# Reading a minibinder interface on a DUF5615 PIN-like protein

The target was a DUF5615 family PIN-like protein from Cyanophyceae, and the sequence used may represent just one domain of it.

Target sequence: MALLYADEQFPRLVSELLRTMGYNILTVQEANNDNLGIPDKDVLAFAIRDNRAVLTLNRRDFIRLHRANSEHFGIIVCTNDTDRQRMATRID

Its site comprised an exposed strand edge, a neighbouring hydrophobic surface and an arginine-bearing helix. The binder was a 91-residue miniprotein.

Starting binder: MEEFLEIIRIALRIMRRFKGEGEVIINPLPSVHSSIFANLSGEELLELLKKRGVEYKNLSPDAKLTVERDEETGAFIIRKNDPNVEFSLSQ

A model of the two together, with the target as the first chain:
Amino acid sequence: MALLYADEQFPRLVSELLRTMGYNILTVQEANNDNLGIPDKDVLAFAIRDNRAVLTLNRRDFIRLHRANSEHFGIIVCTNDTDRQRMATRID
Amino acid sequence: MEEFLEIIRIALRIMRRFKGEGEVIINPLPSVHSSIFANLSGEELLELLKKRGVEYKNLSPDAKLTVERDEETGAFIIRKNDPNVEFSLSQ
């Protein structure tokens, strides 16, 4: 069974739904690591210590972290670049 | 082997919930049981995933799935681009 660690910006509703499907998923908030602006390197470091793959929306930062340290249990990047709902509600 | 494929299967299932692009970055080198994958090309891994049905069960028919090897680290980068992403939990 894969172990997952969702960073602070990963949608919590999605994490809860995945948990109801039977996945072992831990969030940064649940690990008491949700101090304001936890660095992405510390997110990855915790995941490695706890044998978890990272779930994130932050492609650029985690690709950089992977290039700096490739010894991890996986990084799953979900890109929300077709964020049409938010774009449709943009009013200035 | 099954642990490696399990992570990819779960990742694709998760990424189906998001419109657009998603990536799984996974390095086969830290594990002895992963040494079989160390000699696979990205194309060979993609064909293996297709044979196991991983791609179509977790993605829409319009999804594009590609696999590459990261030149610097040797990790597989498995990308999907699925314009029909939905927040649905039906299996």

At the outset, the binder's first helix lay against target L18, M21, Y23, L55 and I76. Its first strand and the preceding loop paired with target I75, V77 and T79, while acidic side chains met target R59 and R67.

All structures and outcomes here were predicted by a model, and none was checked by experiment. Each mutant was compared with the parent, meaning the best design up to that point. Target residues are always labelled as such; all others belong to the binder.

## 1. K19R+I25L+N27D

K19 grazed target T79, N80, D81 and Q85. I25 rested on target I63 and H66 and paired its backbone with target I75, while N27 hydrogen-bonded to target S70. The predicted effect was strongly negative, and the starting design remained the parent. The mutant could not be placed reliably on the target, so no new contacts could be read and no single substitution blamed.

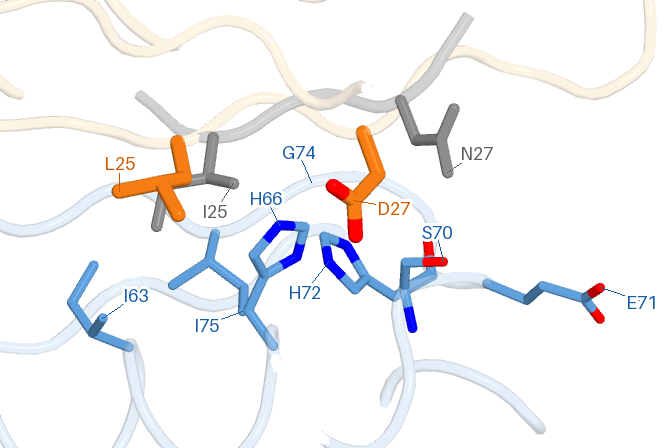
I25L and N27D, overlaid on the parent's pose near target I63, H66, S70 and I75, with old side chains gray, new ones orange and target residues blue. Only one of the repeated predictions is pictured each time, with dashes for its possible hydrogen bonds; the text counts only contacts that most of the models share.

## 2. I25V+L89N

I25 covered target I63 and H66, whereas L89 had no consistent partner. Predicted binding was essentially unchanged, and neither substitution was kept. V25 preserved the backbone pairing and the contact with target H66 but no longer reached target I63; N89 only brushed target Q85. A shorter β-branched residue, well suited to a strand, seemed tolerable at position 25.

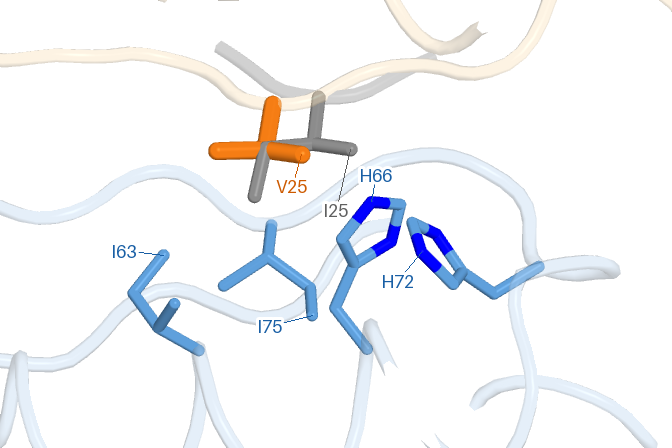
I25V beside target I63, H66, H72 and I75.

## 3. V24I+I25Y

V24 made only glancing contact with target I75 and I76, and its neighbour I25 lay on target I63 and H66. This pair was predicted to improve binding and became the parent. I24 remained a marginal contact, while Y25 kept the isoleucine's interactions and extended to target V77. The ring may have covered more hydrophobic surface, although its contribution could not be separated from that of V24I.

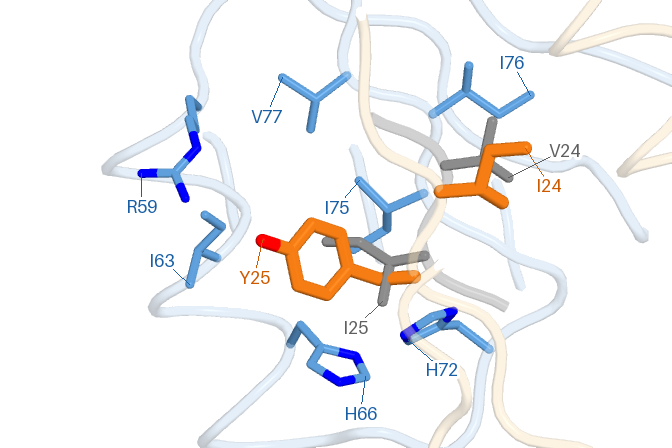
V24I and I25Y with target I63, H66, I75, I76 and V77.

## 4. I10T

I10, in the first helix, leaned on target Y23. Threonine had a positive predicted effect and was carried forward. T10 touched target A2 and L4 as well as Y23, and I7 gained contact with target F73. Since a smaller residue reached more of the target, the helix may have settled a little differently; the contacts did not establish a need for the hydroxyl.

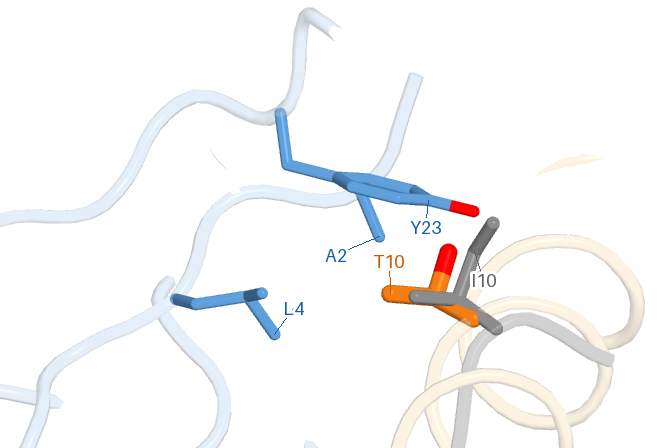
I10T among target A2, L4 and Y23.

## 5. T10I+A11G

T10 sat against target A2, L4 and Y23, and A11 against target I76. The mutant was predicted to improve binding and replaced the parent. The restored I10 contacted only target Y23, and G11 scarcely reached target I76. However, I24 now lay against target I76, and I7 against target A53.

This sequence differed from mutant 3 only by A11G, which tied the gain over that design to glycine. Glycine usually destabilizes a helix, but removing the methyl group may have let the surrounding side chains fit better.

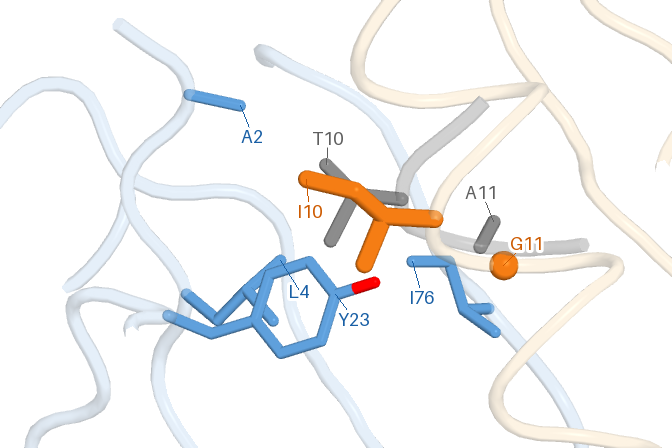
T10I and A11G near target A2, L4, Y23 and I76.

## 6. E23L

E23 lay along target R59, formed a salt bridge with it and paired its backbone with target V77. Leucine was predicted to impair binding severely and was rejected. L23 retained the packing and the backbone bond but could not form the salt bridge, and the nearby pairing of E21 with target T79 also disappeared. The likely lesson was that touching the arginine was insufficient without a charge to complement it.

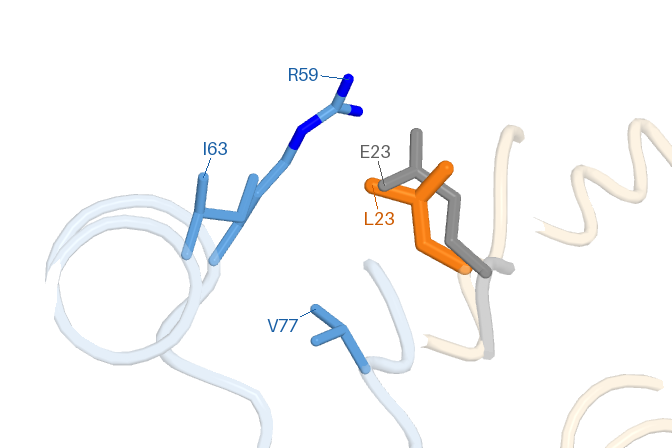
E23L next to target R59, I63 and V77.

## 7. G20S+L59K

Neither G20 nor L59, both in loops, had a persistent contact with the target. The predicted effect was about neutral, so the parent stood. S20 hydrogen-bonded to the backbone of target T79, while K59 found no partner and F18 lost contact with target F10 and P11. The new bond may have been offset, or worth little in a loop where water could compete for it.

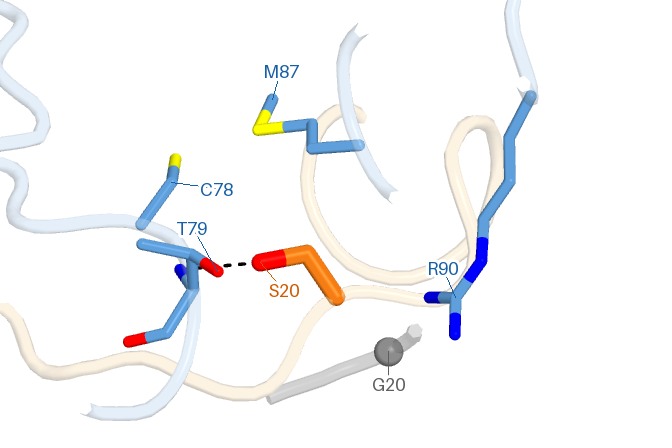
G20S near target C78, T79, M87 and R90.

## 8. N27M

N27, just beyond the first strand, hydrogen-bonded to target S70. With methionine there, the predicted effect was negative, and asparagine stayed. The binder shifted so that M27 lay on target I63 and H66 and paired with target I75, the role previously held by residue 25. A hydrophobic residue here probably encouraged a different strand alignment, which cost the contacts of I14 with target L55 and F18 with target F10.

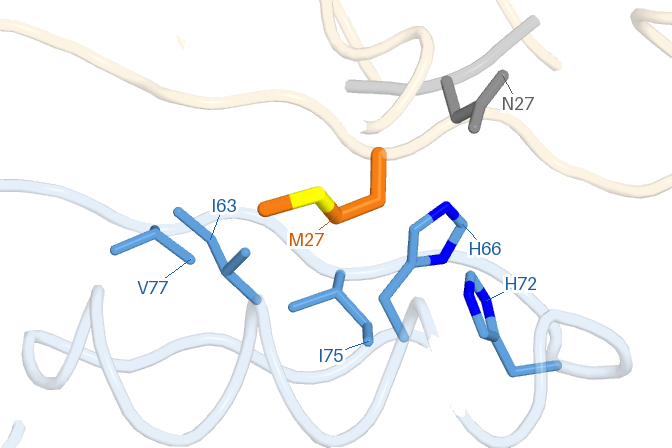
N27M with target I63, H66, I75 and V77, the parent overlaid on the mutant's pose.

## 9. R17L+K19E+N27Y

R17 rested on target L17, K19 formed a salt bridge with target D81, and N27 bonded to target S70. Together, the substitutions were predicted to impair binding greatly, and all were dropped. L17 touched target L17 and M21, and E19 paired with target R86. The binder moved again, with Y27 contacting target I63, H66, I75 and V77. The resemblance to N27M suggested the same misalignment, though the other substitutions could have added to the loss.

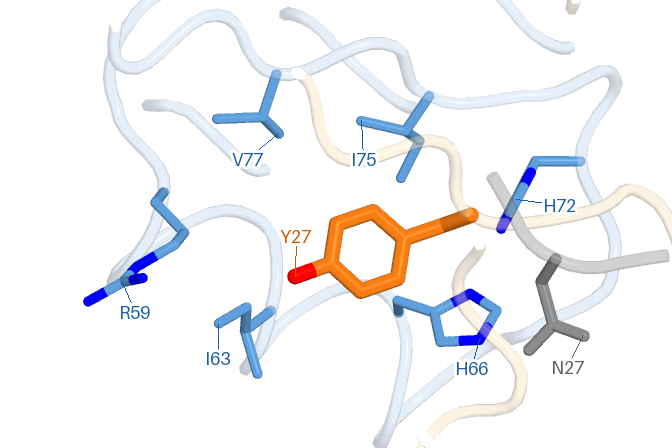
N27Y with target I63, H66, I75 and V77, the parent superimposed on the mutant's pose.

## 10. R13E+E21K+Y25I

R13 hydrogen-bonded to target Y23, E21 paired its backbone with target T79, and Y25 spanned target I63, H66 and V77. The predicted effect was positive, making this mutant the parent. E13 only skimmed target M21, K21 kept the backbone bond, and I25 gave up the side-chain contact with target V77. Elsewhere, I10 gained target L4 and R17 moved onto target M21.

These contacts did not readily explain the gain, and no substitution was isolated. They did suggest that tyrosine was dispensable at position 25.

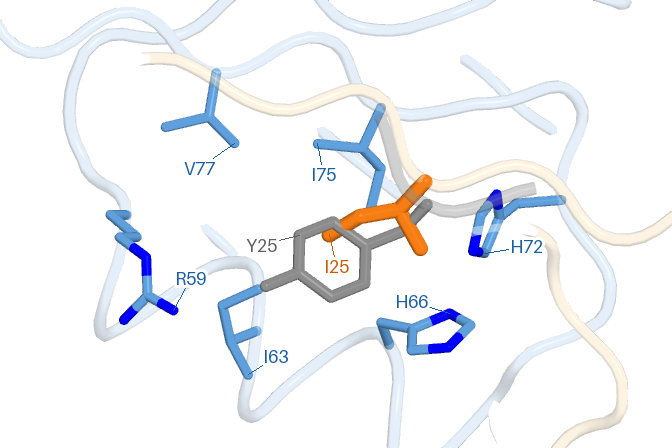
Y25I beside target I63, H66, I75 and V77.

## 11. K19R+G22A+I25L

In this parent, K19 formed a salt bridge with target D92. G22 lightly touched target V77 and C78, and I25 lay on target I63 and H66. The combination was predicted to impair binding and was not kept. R19 lost the salt bridge and sat against target R90, while A22 met target C78 and L25 added packing on target I75. Charge repulsion was a plausible cause, as was losing β-branching in the strand. K19R and I25L had also appeared together in mutant 1, so their effects remained entangled.

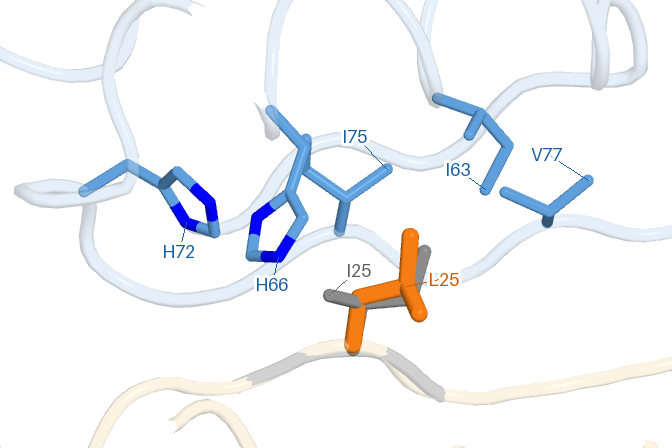
I25L near target I63, H66, I75 and V77.

## 12. T73N+R79P

T73 hydrogen-bonded to target H66 and nestled against target H66 and S70, while R79 lay near the like-charged target R59. The predicted effect was strongly negative, leaving the parent in place. The binder shifted, N73 contacted target I63, H66 and R67, and P79 had no stable contact. Any relief of repulsion was apparently outweighed. Proline lacks a backbone NH and may have disrupted the binder's fourth strand, but T73N could also have contributed.

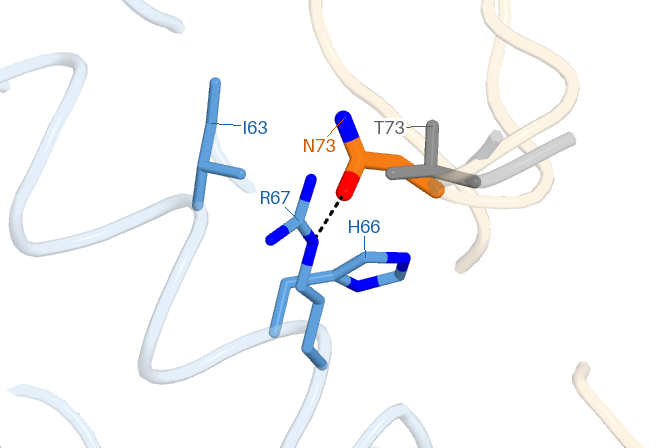
T73N with target I63, H66 and R67, the parent aligned to the mutant's pose.

## 13. R17K+F18L

R17 lay against target M21, and F18 against target C78 and N80. This mutant was predicted to impair binding and was set aside. K17 kept the contact with target M21, whereas L18 touched target V14, C78, M87 and I91 and left N80. Reaching more hydrophobic residues did not help, perhaps because leucine fitted less well than a flat ring, though this pair alone could not assign the cause.

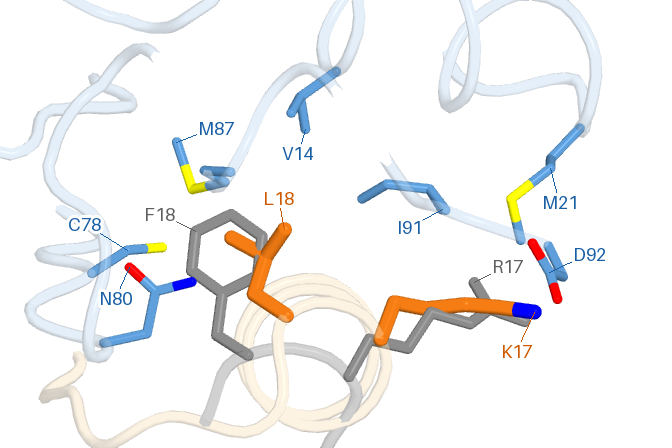
R17K and F18L among target V14, M21, C78, N80, M87 and I91.

## 14. I10A+F18Y

I10 contacted target L4 and Y23, and F18 target C78 and N80. No appreciable change in binding was predicted, and the parent was retained. A10 touched only target Y23, while Y18 lay on target C78 and T79. Unless opposing effects cancelled, position 10 needed little bulk and position 18 accepted another aromatic ring.

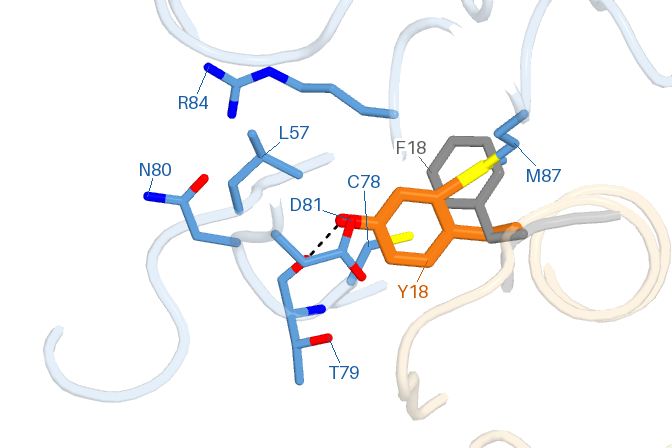
F18Y near target C78, T79 and N80.

## 15. K21Q+N27Q+N84V

K21 paired its backbone with target T79, N27 bonded to target S70, and N84 made no regular contact. The predicted effect was negative, so none was adopted. Q21 and Q27 kept their predecessors' partners, and V84 stayed out of the interface. Elsewhere, F18 lost target C78 and D70 lost its salt bridge with target R67. Those indirect losses may have mattered, but their source was unclear.

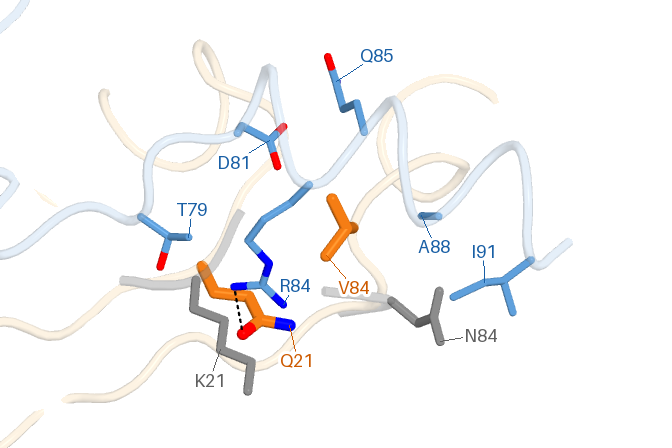
K21Q and N84V with target T79, D81, R84 and Q85.

## 16. E3Q+I10L

E3 hydrogen-bonded to the backbone of target M1 and touched target M1 and A2; I10 lay on target L4 and Y23. The pair was predicted to impair binding, and the parent stayed. L10 kept the same partners, but Q3 moved to target F73. Losing an acidic group near the target's N-terminus may have hurt. However, mutant 14 had lost the contacts with target M1 at this position without penalty, so leucine's shape was also a candidate.

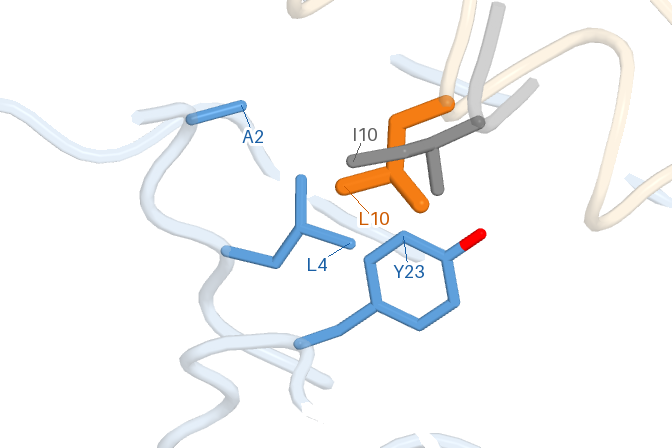
I10L beside target A2, L4 and Y23.

## 17. L29F+P83L

L29 rested on target E71, while P83 had no lasting target contact. Their replacement had a negative predicted effect and was discarded. Neither F29 nor L83 engaged the target consistently, and E3 and I10 lost contact with target M1 and L4, respectively. The ring may have fitted poorly, or removing proline may have loosened a binder loop.

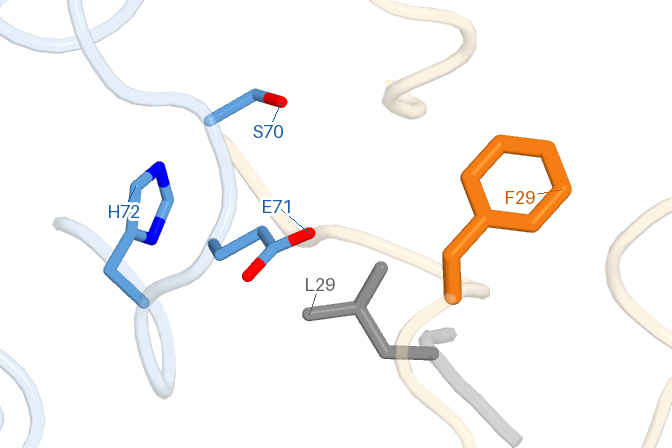
L29F near target S70, E71 and H72.

## 18. R17K

R17 lay on target M21 at the end of the binder's first helix. The predicted effect of lysine was neutral, and arginine was retained. K17 made the same contact, presumably because both residues offer a long aliphatic stem. This pointed to F18L as the likely cause of the loss in mutant 13.

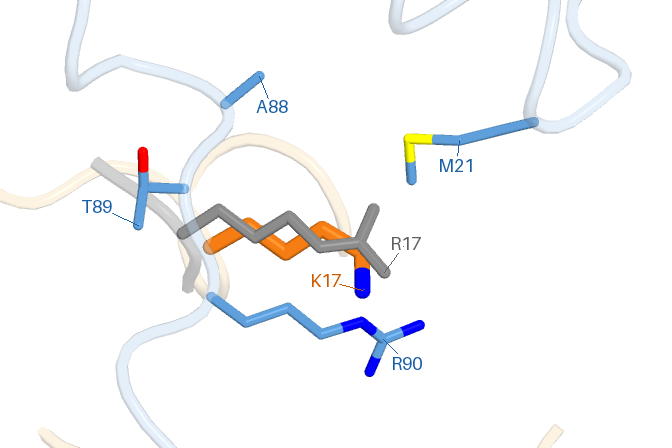
R17K with target M21, A88, T89 and R90.

## 19. I10M+E23L

I10 touched target L4 and Y23, while E23 formed a salt bridge with target R59 and paired with target V77. Binding was predicted to be severely impaired, and the mutant was rejected. M10 added contact with target A2, but the binder slipped: L23 moved to target C78, and I24 took over the pairing with target V77. E23L had been very damaging alone, so the lost salt bridge was a sufficient explanation, leaving methionine's effect unknown.

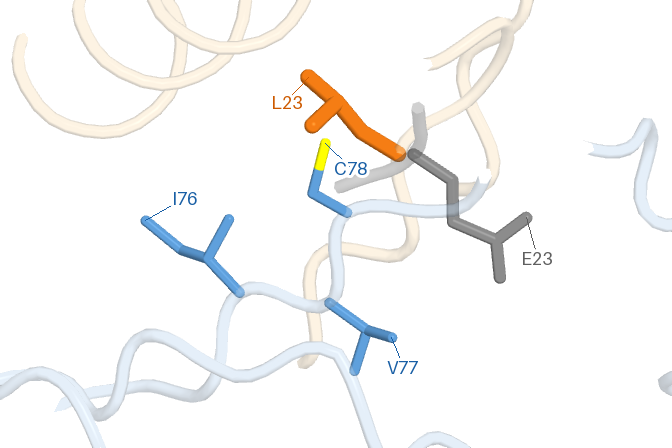
E23L near target I76, V77 and C78, the parent overlaid on the mutant's pose.

## The final design and the target's preferences

Mutant 10 was the best overall, carrying A11G+R13E+E21K+V24I relative to the start. It was predicted to bind far better than the starting design, and its interface was modelled with confidence.

Final binder: MEEFLEIIRIGLEIMRRFKGKGEIIINPLPSVHSSIFANLSGEELLELLKKRGVEYKNLSPDAKLTVERDEETGAFIIRKNDPNVEFSLSQ

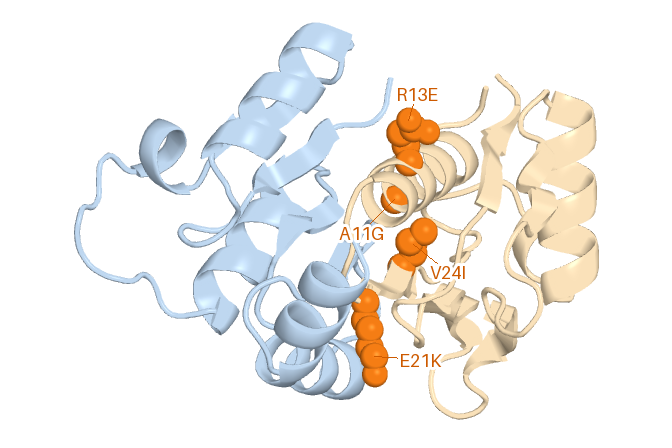
The whole final complex, with the target pale blue, the binder pale orange and side chains that differ from the start as orange spheres.

The predictions favored a binder whose residues 21, 23 and 25 paired through their backbones with target T79, V77 and I75. The clearest side-chain preference was glutamate at 23, opposite target R59. Position 25 accommodated isoleucine, valine or tyrosine against the target helix bearing I63 and H66. Position 27 did best with asparagine bonded to target S70, as every mutant that replaced it fared worse.

Along the helix, the models favored glycine at 11 near target I76 and accepted alanine, threonine or isoleucine at 10 beside target Y23. Arginine or lysine served at 17, and an aromatic ring suited 18 against target C78. The final model also placed K19 by target D92, D70 and E72 by target R67, and T73 by target H66, although none was varied alone.

The changes most clearly disfavored were replacing the acid at 23 with leucine, placing a large hydrophobe at 27 and swapping the ring at 18 for leucine. Arginine at 19, leucine at 25 and proline at 79 warranted caution, on evidence from combined substitutions only. Overall, the predictions favored preserving strand alignment and charge pairing over simply adding hydrophobic contacts.